# Design review: a nanobody against a HicB-like antitoxin

The nanobody covered a surface of β-strands, loops and an adjacent helix on its target, a HicB-like antitoxin domain-containing protein. All structures and binding effects here were computational predictions, with no experimental measurements behind them.

Target sequence: MFIPAALHKDEHSAYGVTIPDLPGCFSCGDTVEEAVANARSAAYMHIDGMIEDGGFKNLAVSSIADLSQEPDYHGATWVMIEIDPAKISRQQIRFNVSWPQYLLDRVDEYTSANHETRSGFLAKAALLTMNQA

Starting nanobody: QVQLQESGGGLVQAGGSLRLSCTASGRTSSIAAMGWFRQAPGKEREFVATVIRFSDYTDYADSVKGRFTISRDNAKNTVYLQMNSLKPEDTAVYYCAAGPGYFGGGRFLEFYWGQGTQVTVSS

The predicted pose of the binder on its target:
């Protein structure tokens, strides 16, 4: 998924990044590449914290066309940051599930055929379900 | 590299006030957020407050909301923590923190730390 990030710089400061759809998420860098890389990392950590706190239901992704009309973002340079749903948490948390054997067999057949893991499949399915609302 | 220097700590009676300062030097262009953490004896370091260099966003721990105010002076690379209505449980070493990214709840992408300043609130 892609989310918009507002990039700004004046002649006397580093590049600053705000992610409007992730309130409280900010980064900077001496170059555009560094600032955007830091923004992507902060975005993953922000979303991971939302999931851990139980407040993450749906990530609404605003359009740049709408955001650029807001006074706070006039004159901003916009970049799209790719967020991989399977990489939303860098900290791996282990938990146990109890499924009927037939379901596990079907998941294993699917994941094997598509070069996925059980964990990756479950994460993808959960995100797709949560983002359909 | 970033260096942080705190000042303004001391001894104060309950109900009193103190103002802490933290000045950043070195590669300050790498700072998106500056803030304060504190550590009481025998406890883990806990978040107090954060301000963003290029935004009006501020963040506070629930235990200090309404009593503490964080502010910044970007021209001086300085942040201030105004601590009012101080309680004995506010007694701690207060550490300035800074980093190139912030993602809420006192969570920084990376930390630069000051040496700390002692605040003691007597009954």
């Amino acid at each position: 998924m892609f989310i918009p990030a507002a990039l700004h710089k004046d002649e006397h400061s580093a590049y600053g990044v705000t992610i409007p759809d992730l309130p409280g998420c900010f980064s900077c860098g001496d170059t555009v590449e560094e600032a955007v890389a830091n923004a992507r990392s902060a975005a993953y950590m922000h979303i991971d914290g939302m999931i851990e706190d139980g407040g993450f239901k749906n990530l609404a992704v605003s359009s740049i066309a709408d955001l650029s009309q807001e006074p706070d973002y006039h004159g901003a340079t916009w970049v799209m940051i790719e967020i991989d749903p399977a990489k939303i948490s860098r900290q791996q948390i282990r938990f146990n599930v109890s499924w009927p054997q037939y379901l596990l067999d079907r998941v294993d057949e699917y994941t094997s055929a598509n070069h996925e893991t059980r964990s990756g499949f479950l994460a993808k399915a959960a995100l797709l379900t949560m983002n359909q609302a | 590299q970033v260096q942080l220097q705190e000042s303004g700590g001391g001894l104060v009676q309950a109900g009193g006030s103190l103002r802490l300062s933290c000045t950043a030097s070195g590669r300050t262009s790498s700072i998106a957020a500056m803030g304060w953490f504190r550590q009481a004896p025998g406890k883990e370091r806990e978040f107090v407050a954060t301000v963003i260099r290029f935004s009006d966003y501020t963040d506070y721990a629930d235990s200090v909301k309404g009593r503490f105010t964080i502010s910044r002076d970007n021209a001086k690379n300085t942040v201030y923590l105004q601590m009012n209505s101080l309680k004995p449980e506010d007694t701690a070493v207060y550490y300035c923190a800074a980093g190139p990214g912030y993602f809420g709840g006192g969570r920084f992408l990376e930390f630069y730390w000051g040496q700390g300043t002692q605040v003691t609130v007597s009954s």

Numbering runs sequentially along each chain, without an antibody scheme.

In the starting binder, Pro100, Tyr102 and Gly104 of CDR3 made backbone hydrogen bonds to target Cys28, Phe26 and Gly24, while Phe103 and Leu109 lay against the helix. CDR2 gathered around target Phe26, and Arg27 of CDR1 formed salt bridges with target Asp30 and Glu34. Each variant was built on, and compared with, the best design so far, called the template.

## I52P, F54H and G101F

Together, I52P, F54H and G101F came out far behind in the prediction. Binder Ile52 and Phe54 had rested against target Phe26, which Gly101 only grazed. The variant could not be placed reliably, so its contacts offered no explanation, though proline may have distorted CDR2.

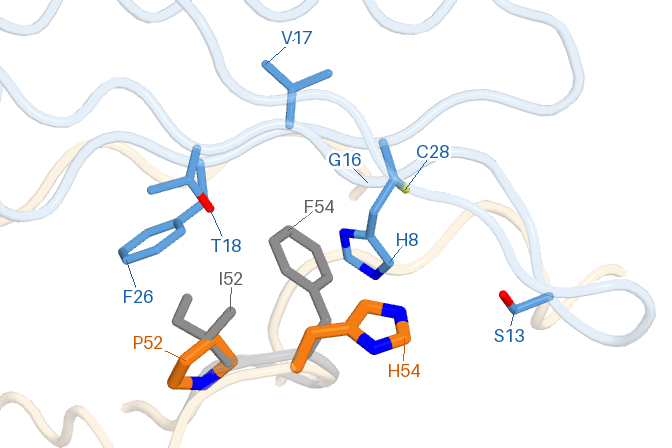
F54H and I52P are overlaid on the earlier pose near target His8, Val17 and Phe26, with old side chains gray, new ones orange and target residues blue. The close-ups each come from a single predicted structure, whose polar contacts are dashed; the text follows the consensus of the predictions, so the two can differ.

## F54T

The single swap F54T was expected to reduce affinity. Binder Phe54 had covered target His8, Gly16, Val17, Phe26 and Ser27, whereas threonine touched only Asp10. The short side chain probably left this patch of sheet uncovered.

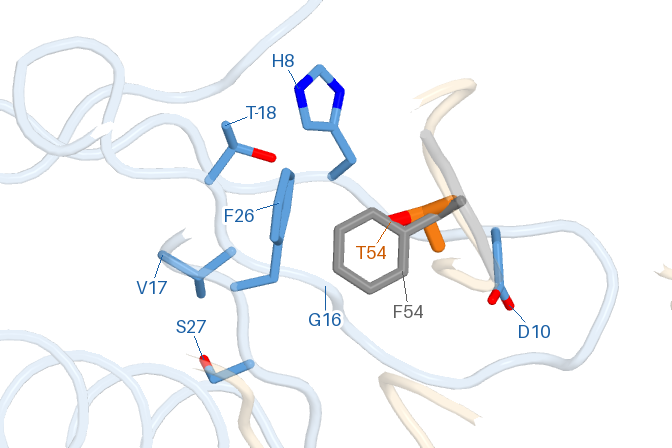
F54T is shown with target His8, Asp10, Val17 and Phe26.

## F54H

On its own, F54H came out ahead in the prediction and entered the template. Histidine stayed against target Gly16, Val17 and Phe26 and added hydrogen bonds to Thr18 and the Val17 backbone. A flat ring with polar nitrogens apparently suited this partly polar patch. The first variant's setback therefore probably involved its other swaps.

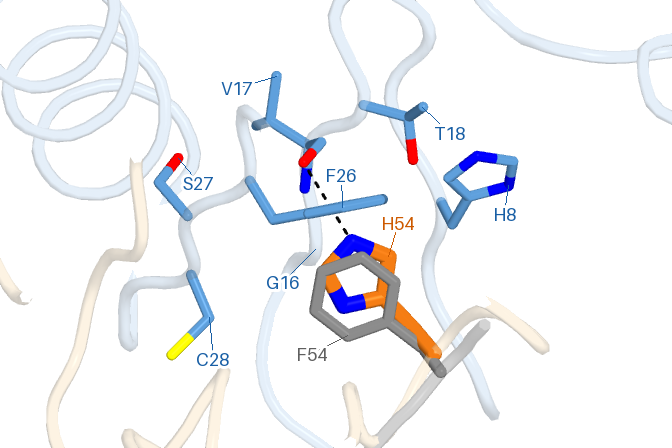
F54H is shown with target Gly16, Val17, Thr18 and Phe26.

## S29T, R107Y and L109I

S29T, R107Y and L109I were expected to hurt considerably. Binder Thr29 kept the hydrogen bond to target Asp30, but Tyr107 lost arginine's faint contact with the helix. Ile109 held target Ser41 and Ala42 while giving up Asn38, and the binder's Phe103 backbone gained a bond to target His46. These modest changes did not explain so large a loss.

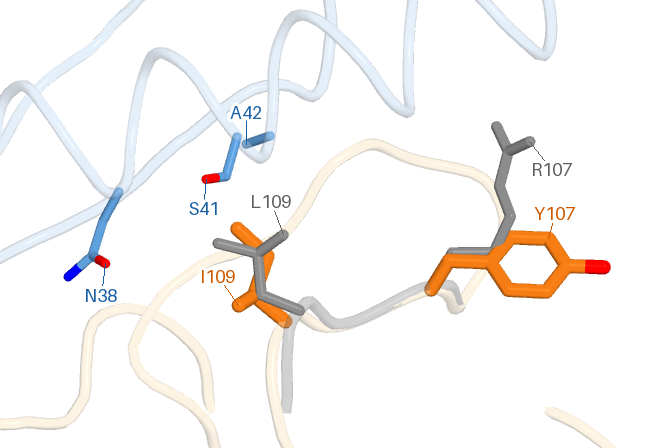
L109I and R107Y are shown with target Asn38, Ser41 and Ala42, the old binder overlaid on the new pose.

## R27A, A32F and L109T

Combining R27A, A32F and L109T was expected to reduce affinity sharply, and no dependable pose emerged. Alanine could not replace binder Arg27's salt bridges, and phenylalanine may have been too bulky where Ala32 had fitted against target Ser27 and Cys28. Neither effect was separated from the shortening of binder Leu109.

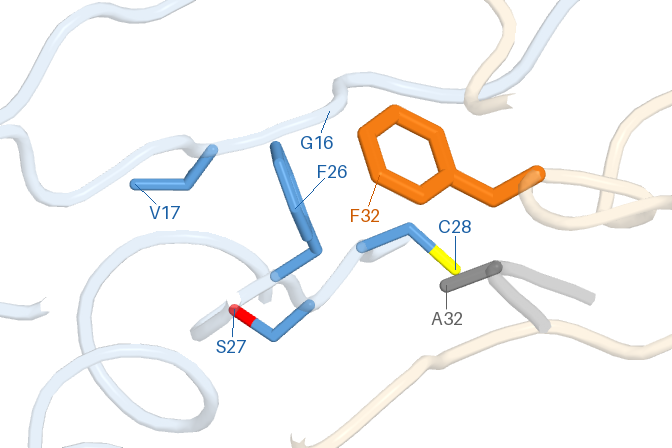
A32F is shown with target Phe26, Ser27 and Cys28.

## I31F, I52M and H54R

The variant with I31F, I52M and H54R fell far behind in the prediction, and its placement was uncertain. Binder Ile31 had only brushed target Cys28, while Ile52 had leaned on Phe26. Long, flexible arginine probably could not reproduce the fit of binder His54, although any of the swaps could have contributed.

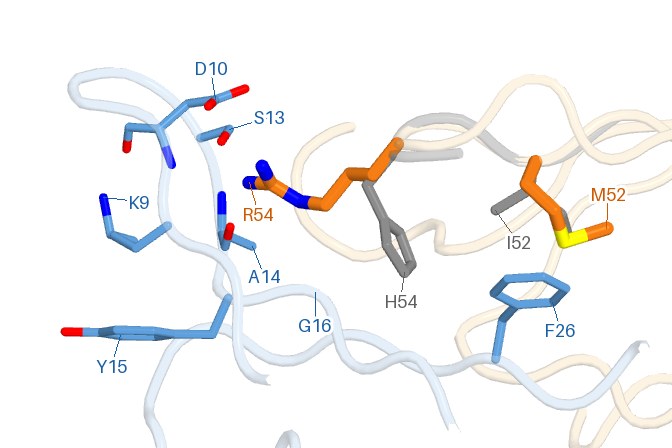
H54R and I52M are overlaid on the earlier pose near target Asp10, Gly16 and Phe26.

## I31T, G101P and F103I

I31T, G101P and F103I were expected to hurt badly. Binder Thr31 made no lasting contact, Pro101 met target Phe26 and Ser27, and Ile103 retained phenylalanine's partners on the helix. However, the binder shifted, breaking Pro100's backbone bond to target Cys28 and pulling Leu109 off target Asn38 and Ser41. The added packing seemingly did not repay the disturbed backbone pairing.

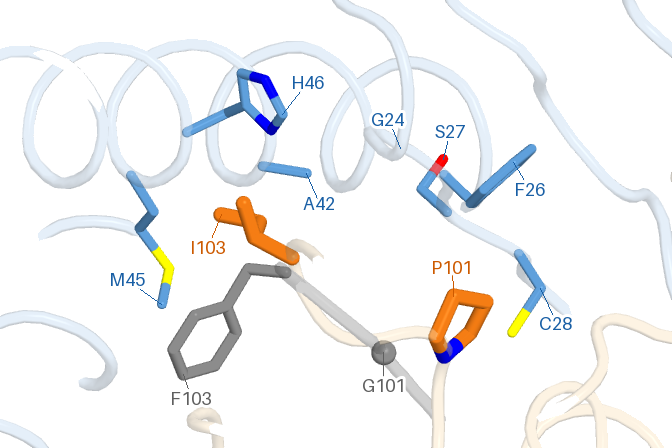
F103I and G101P are shown with target Phe26, Ser27, Met45 and His46, the old binder overlaid on the new pose.

## R27H, Y57N and G104S

With R27H, Y57N and G104S, the design came out far behind in the prediction. Binder His27 hydrogen-bonded to target Asp30 in place of the salt bridges, and both Asn57 and Ser104 lost target Gly24. Binder His54 also let go of target Gly16 and Val17. New helix contacts, including a salt bridge from binder Arg107 to target Glu52, apparently could not compensate.

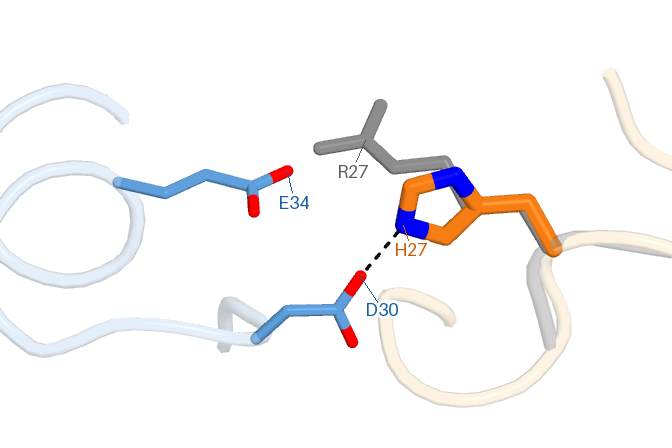
R27H is shown with target Asp30 and Glu34, the old binder overlaid on the new pose.

## Y57D, Y102F and G104T

Y57D, Y102F and G104T were expected to reduce affinity greatly. The original binder residues had all engaged target Gly24 or Phe26, but the variant gave no trustworthy pose for comparison. Placing a charged aspartate beside the target's Phe26 ring was one plausible cost.

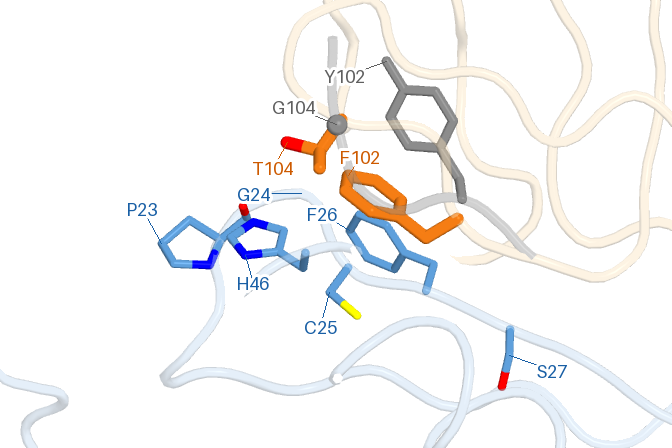
Y102F and G104T are overlaid on the earlier pose near target Gly24, Phe26 and His46.

## S30R, I52T and Y57L

The prediction put S30R, I52T and Y57L far behind the template, with the binding position unresolved. Binder Ser30 had scarcely reached target Cys28, whereas Ile52 and Tyr57 had both bordered Phe26. Shrinking both may have loosened the enclosure of that ring.

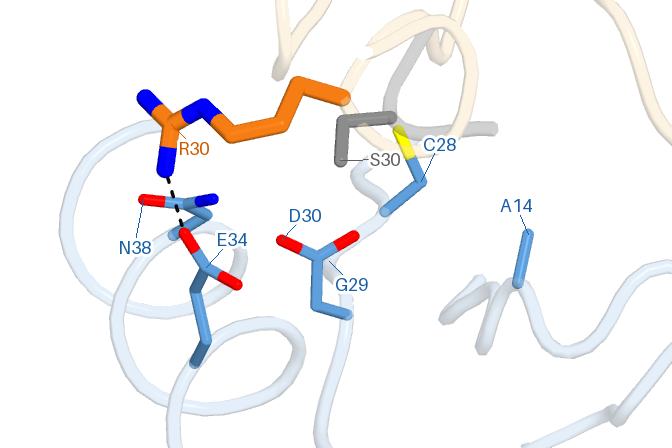
S30R is shown with target Cys28, Asp30 and Glu34.

## S30H, I52V and F103T

S30H, I52V and F103T came out about level in the prediction and were not retained. Binder His30 gained hydrogen bonds to target Asp30 and Glu34, and Val52 still met Phe26. Binder Thr103 lost target Ala42 but hydrogen-bonded to His46, while binder His54 lost its packing against target Val17. Polar gains may have offset the packing losses.

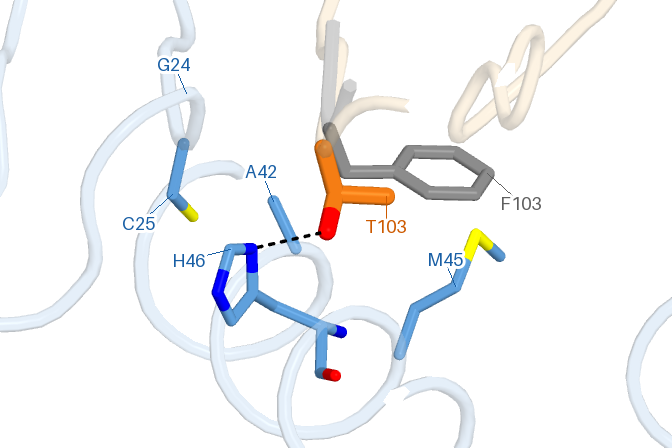
F103T is shown with target Ala42, Met45 and His46.

## S55F, D56P and G104Y

S55F, D56P and G104Y were expected to enhance affinity, and all joined the template. Where binder Ser55 had touched only target Phe26, phenylalanine also reached His8, Thr18, Asp72 and Tyr73. Binder Pro56 newly met target Asp72, and His54 picked up target His8.

Binder Tyr104 gave up the backbone bond to target Gly24 and lay along His46, Gly49, Met50 and Asp53, hydrogen-bonding to Asp53 and, through a backbone bond, to His46. Although binder Phe103 lost target Ala42, the new rings probably helped by covering more surface. No swap was tested alone.

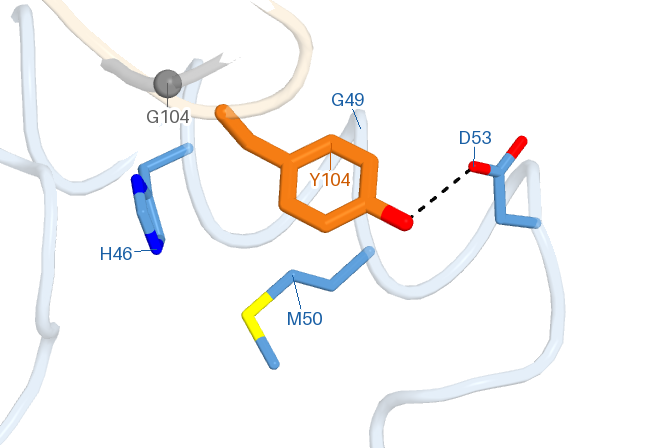
G104Y is shown with target His46, Gly49, Met50 and Asp53, the old binder overlaid on the new pose.

## I52V, R53W and Y102V

Against that template, I52V, R53W and Y102V were expected to hurt. Both valines touched target Phe26, and Val102 preserved the backbone bond. Binder Trp53 found no stable partner where arginine had grazed target His12. Elsewhere, binder Phe103 and Leu109 gained target Ala42, but His54 lost packing against target Val17 and Leu109 against Met45, which may have mattered more.

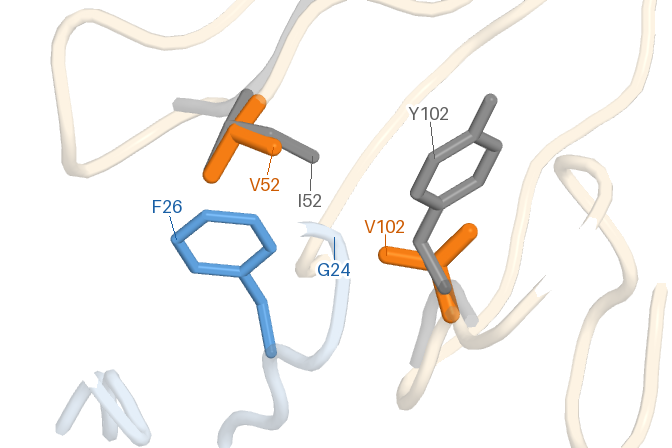
Y102V and I52V are shown with target Gly24 and Phe26.

## I31K, I52V and Y102V

I31K, I52V and Y102V came out behind in the prediction. The valines again met target Phe26, and binder Lys31 had no lasting partner. Despite gains that included a salt bridge from binder Arg53 to target Asp10, binder His54 lost both packing and bonding to target Val17, and Ala32 left target Ser27. Every variant containing I52V lost the Val17 packing, suggesting that Ile52 helped seat His54. Since one of them came out level, Y102V may have added to the cost.

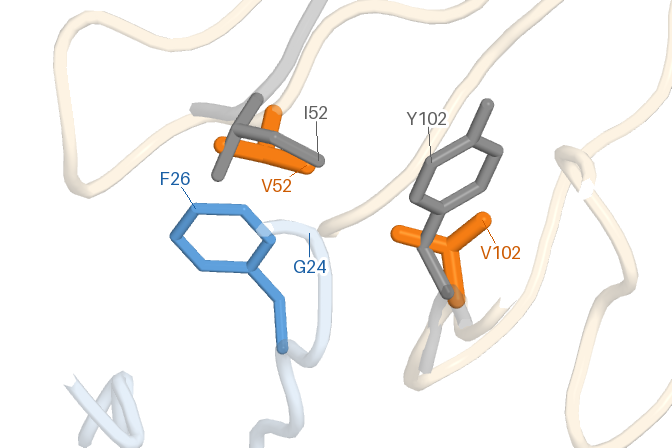
Y102V and I52V are drawn beside target Gly24 and Phe26.

## I31K, P100V and F111D

I31K, P100V and F111D were expected to help and were carried forward. Binder Val100 kept the backbone bond to target Cys28 and added packing against Cys28 and Asn38. Binder Lys31 only skimmed Cys28, position 111 remained without stable contact, and Ser29 lost its bond to target Asp30. Valine, which suits extended backbones, offered the likeliest explanation, but its effect was not isolated.

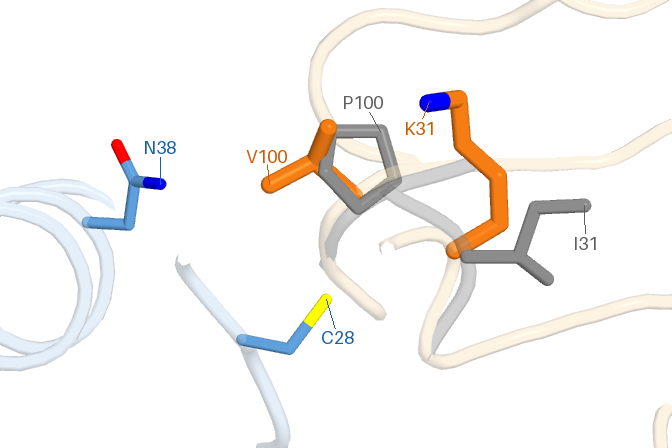
P100V and I31K are shown with target Cys28 and Asn38.

## The final design and what the target favored

The best design carried I31K, F54H, S55F, D56P, P100V, G104Y and F111D. It came out far ahead of the start in the prediction, with a confidently modelled interface.

Final nanobody: QVQLQESGGGLVQAGGSLRLSCTASGRTSSKAAMGWFRQAPGKEREFVATVIRHFPYTDYADSVKGRFTISRDNAKNTVYLQMNSLKPEDTAVYYCAAGVGYFYGGRFLEDYWGQGTQVTVSS

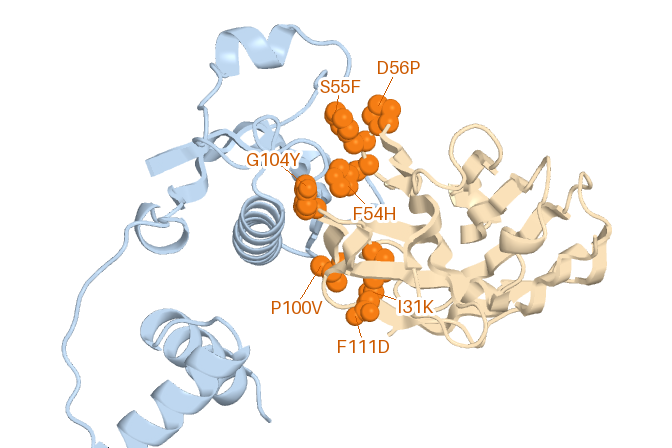
The final complex is shown with the target pale blue, the binder pale orange and side chains that differ from the start as orange spheres.

The predictions favored a binder whose positions 100 and 102 paired with the backbone of target Cys28 and Phe26, best served here by valine and tyrosine. On the sheet, they favored a hydrogen-bonding ring at binder position 54, the only preference established by single swaps. Binder Ile52, Phe55 and Tyr57 supplied hydrophobic and aromatic cover for target Phe26. Binder Phe103, Tyr104 and Leu109 covered the helix, with the tyrosine also bonding to target Asp53, and a positive charge at binder position 27 complemented target Asp30.

The predictions disfavored threonine at binder position 54, along with combinations that put proline at 52 or 101, added bulk at 32, or replaced Arg27, Tyr57, Tyr102 or Leu109. They rewarded added contacts where His54 stayed seated and the central backbone pairing held.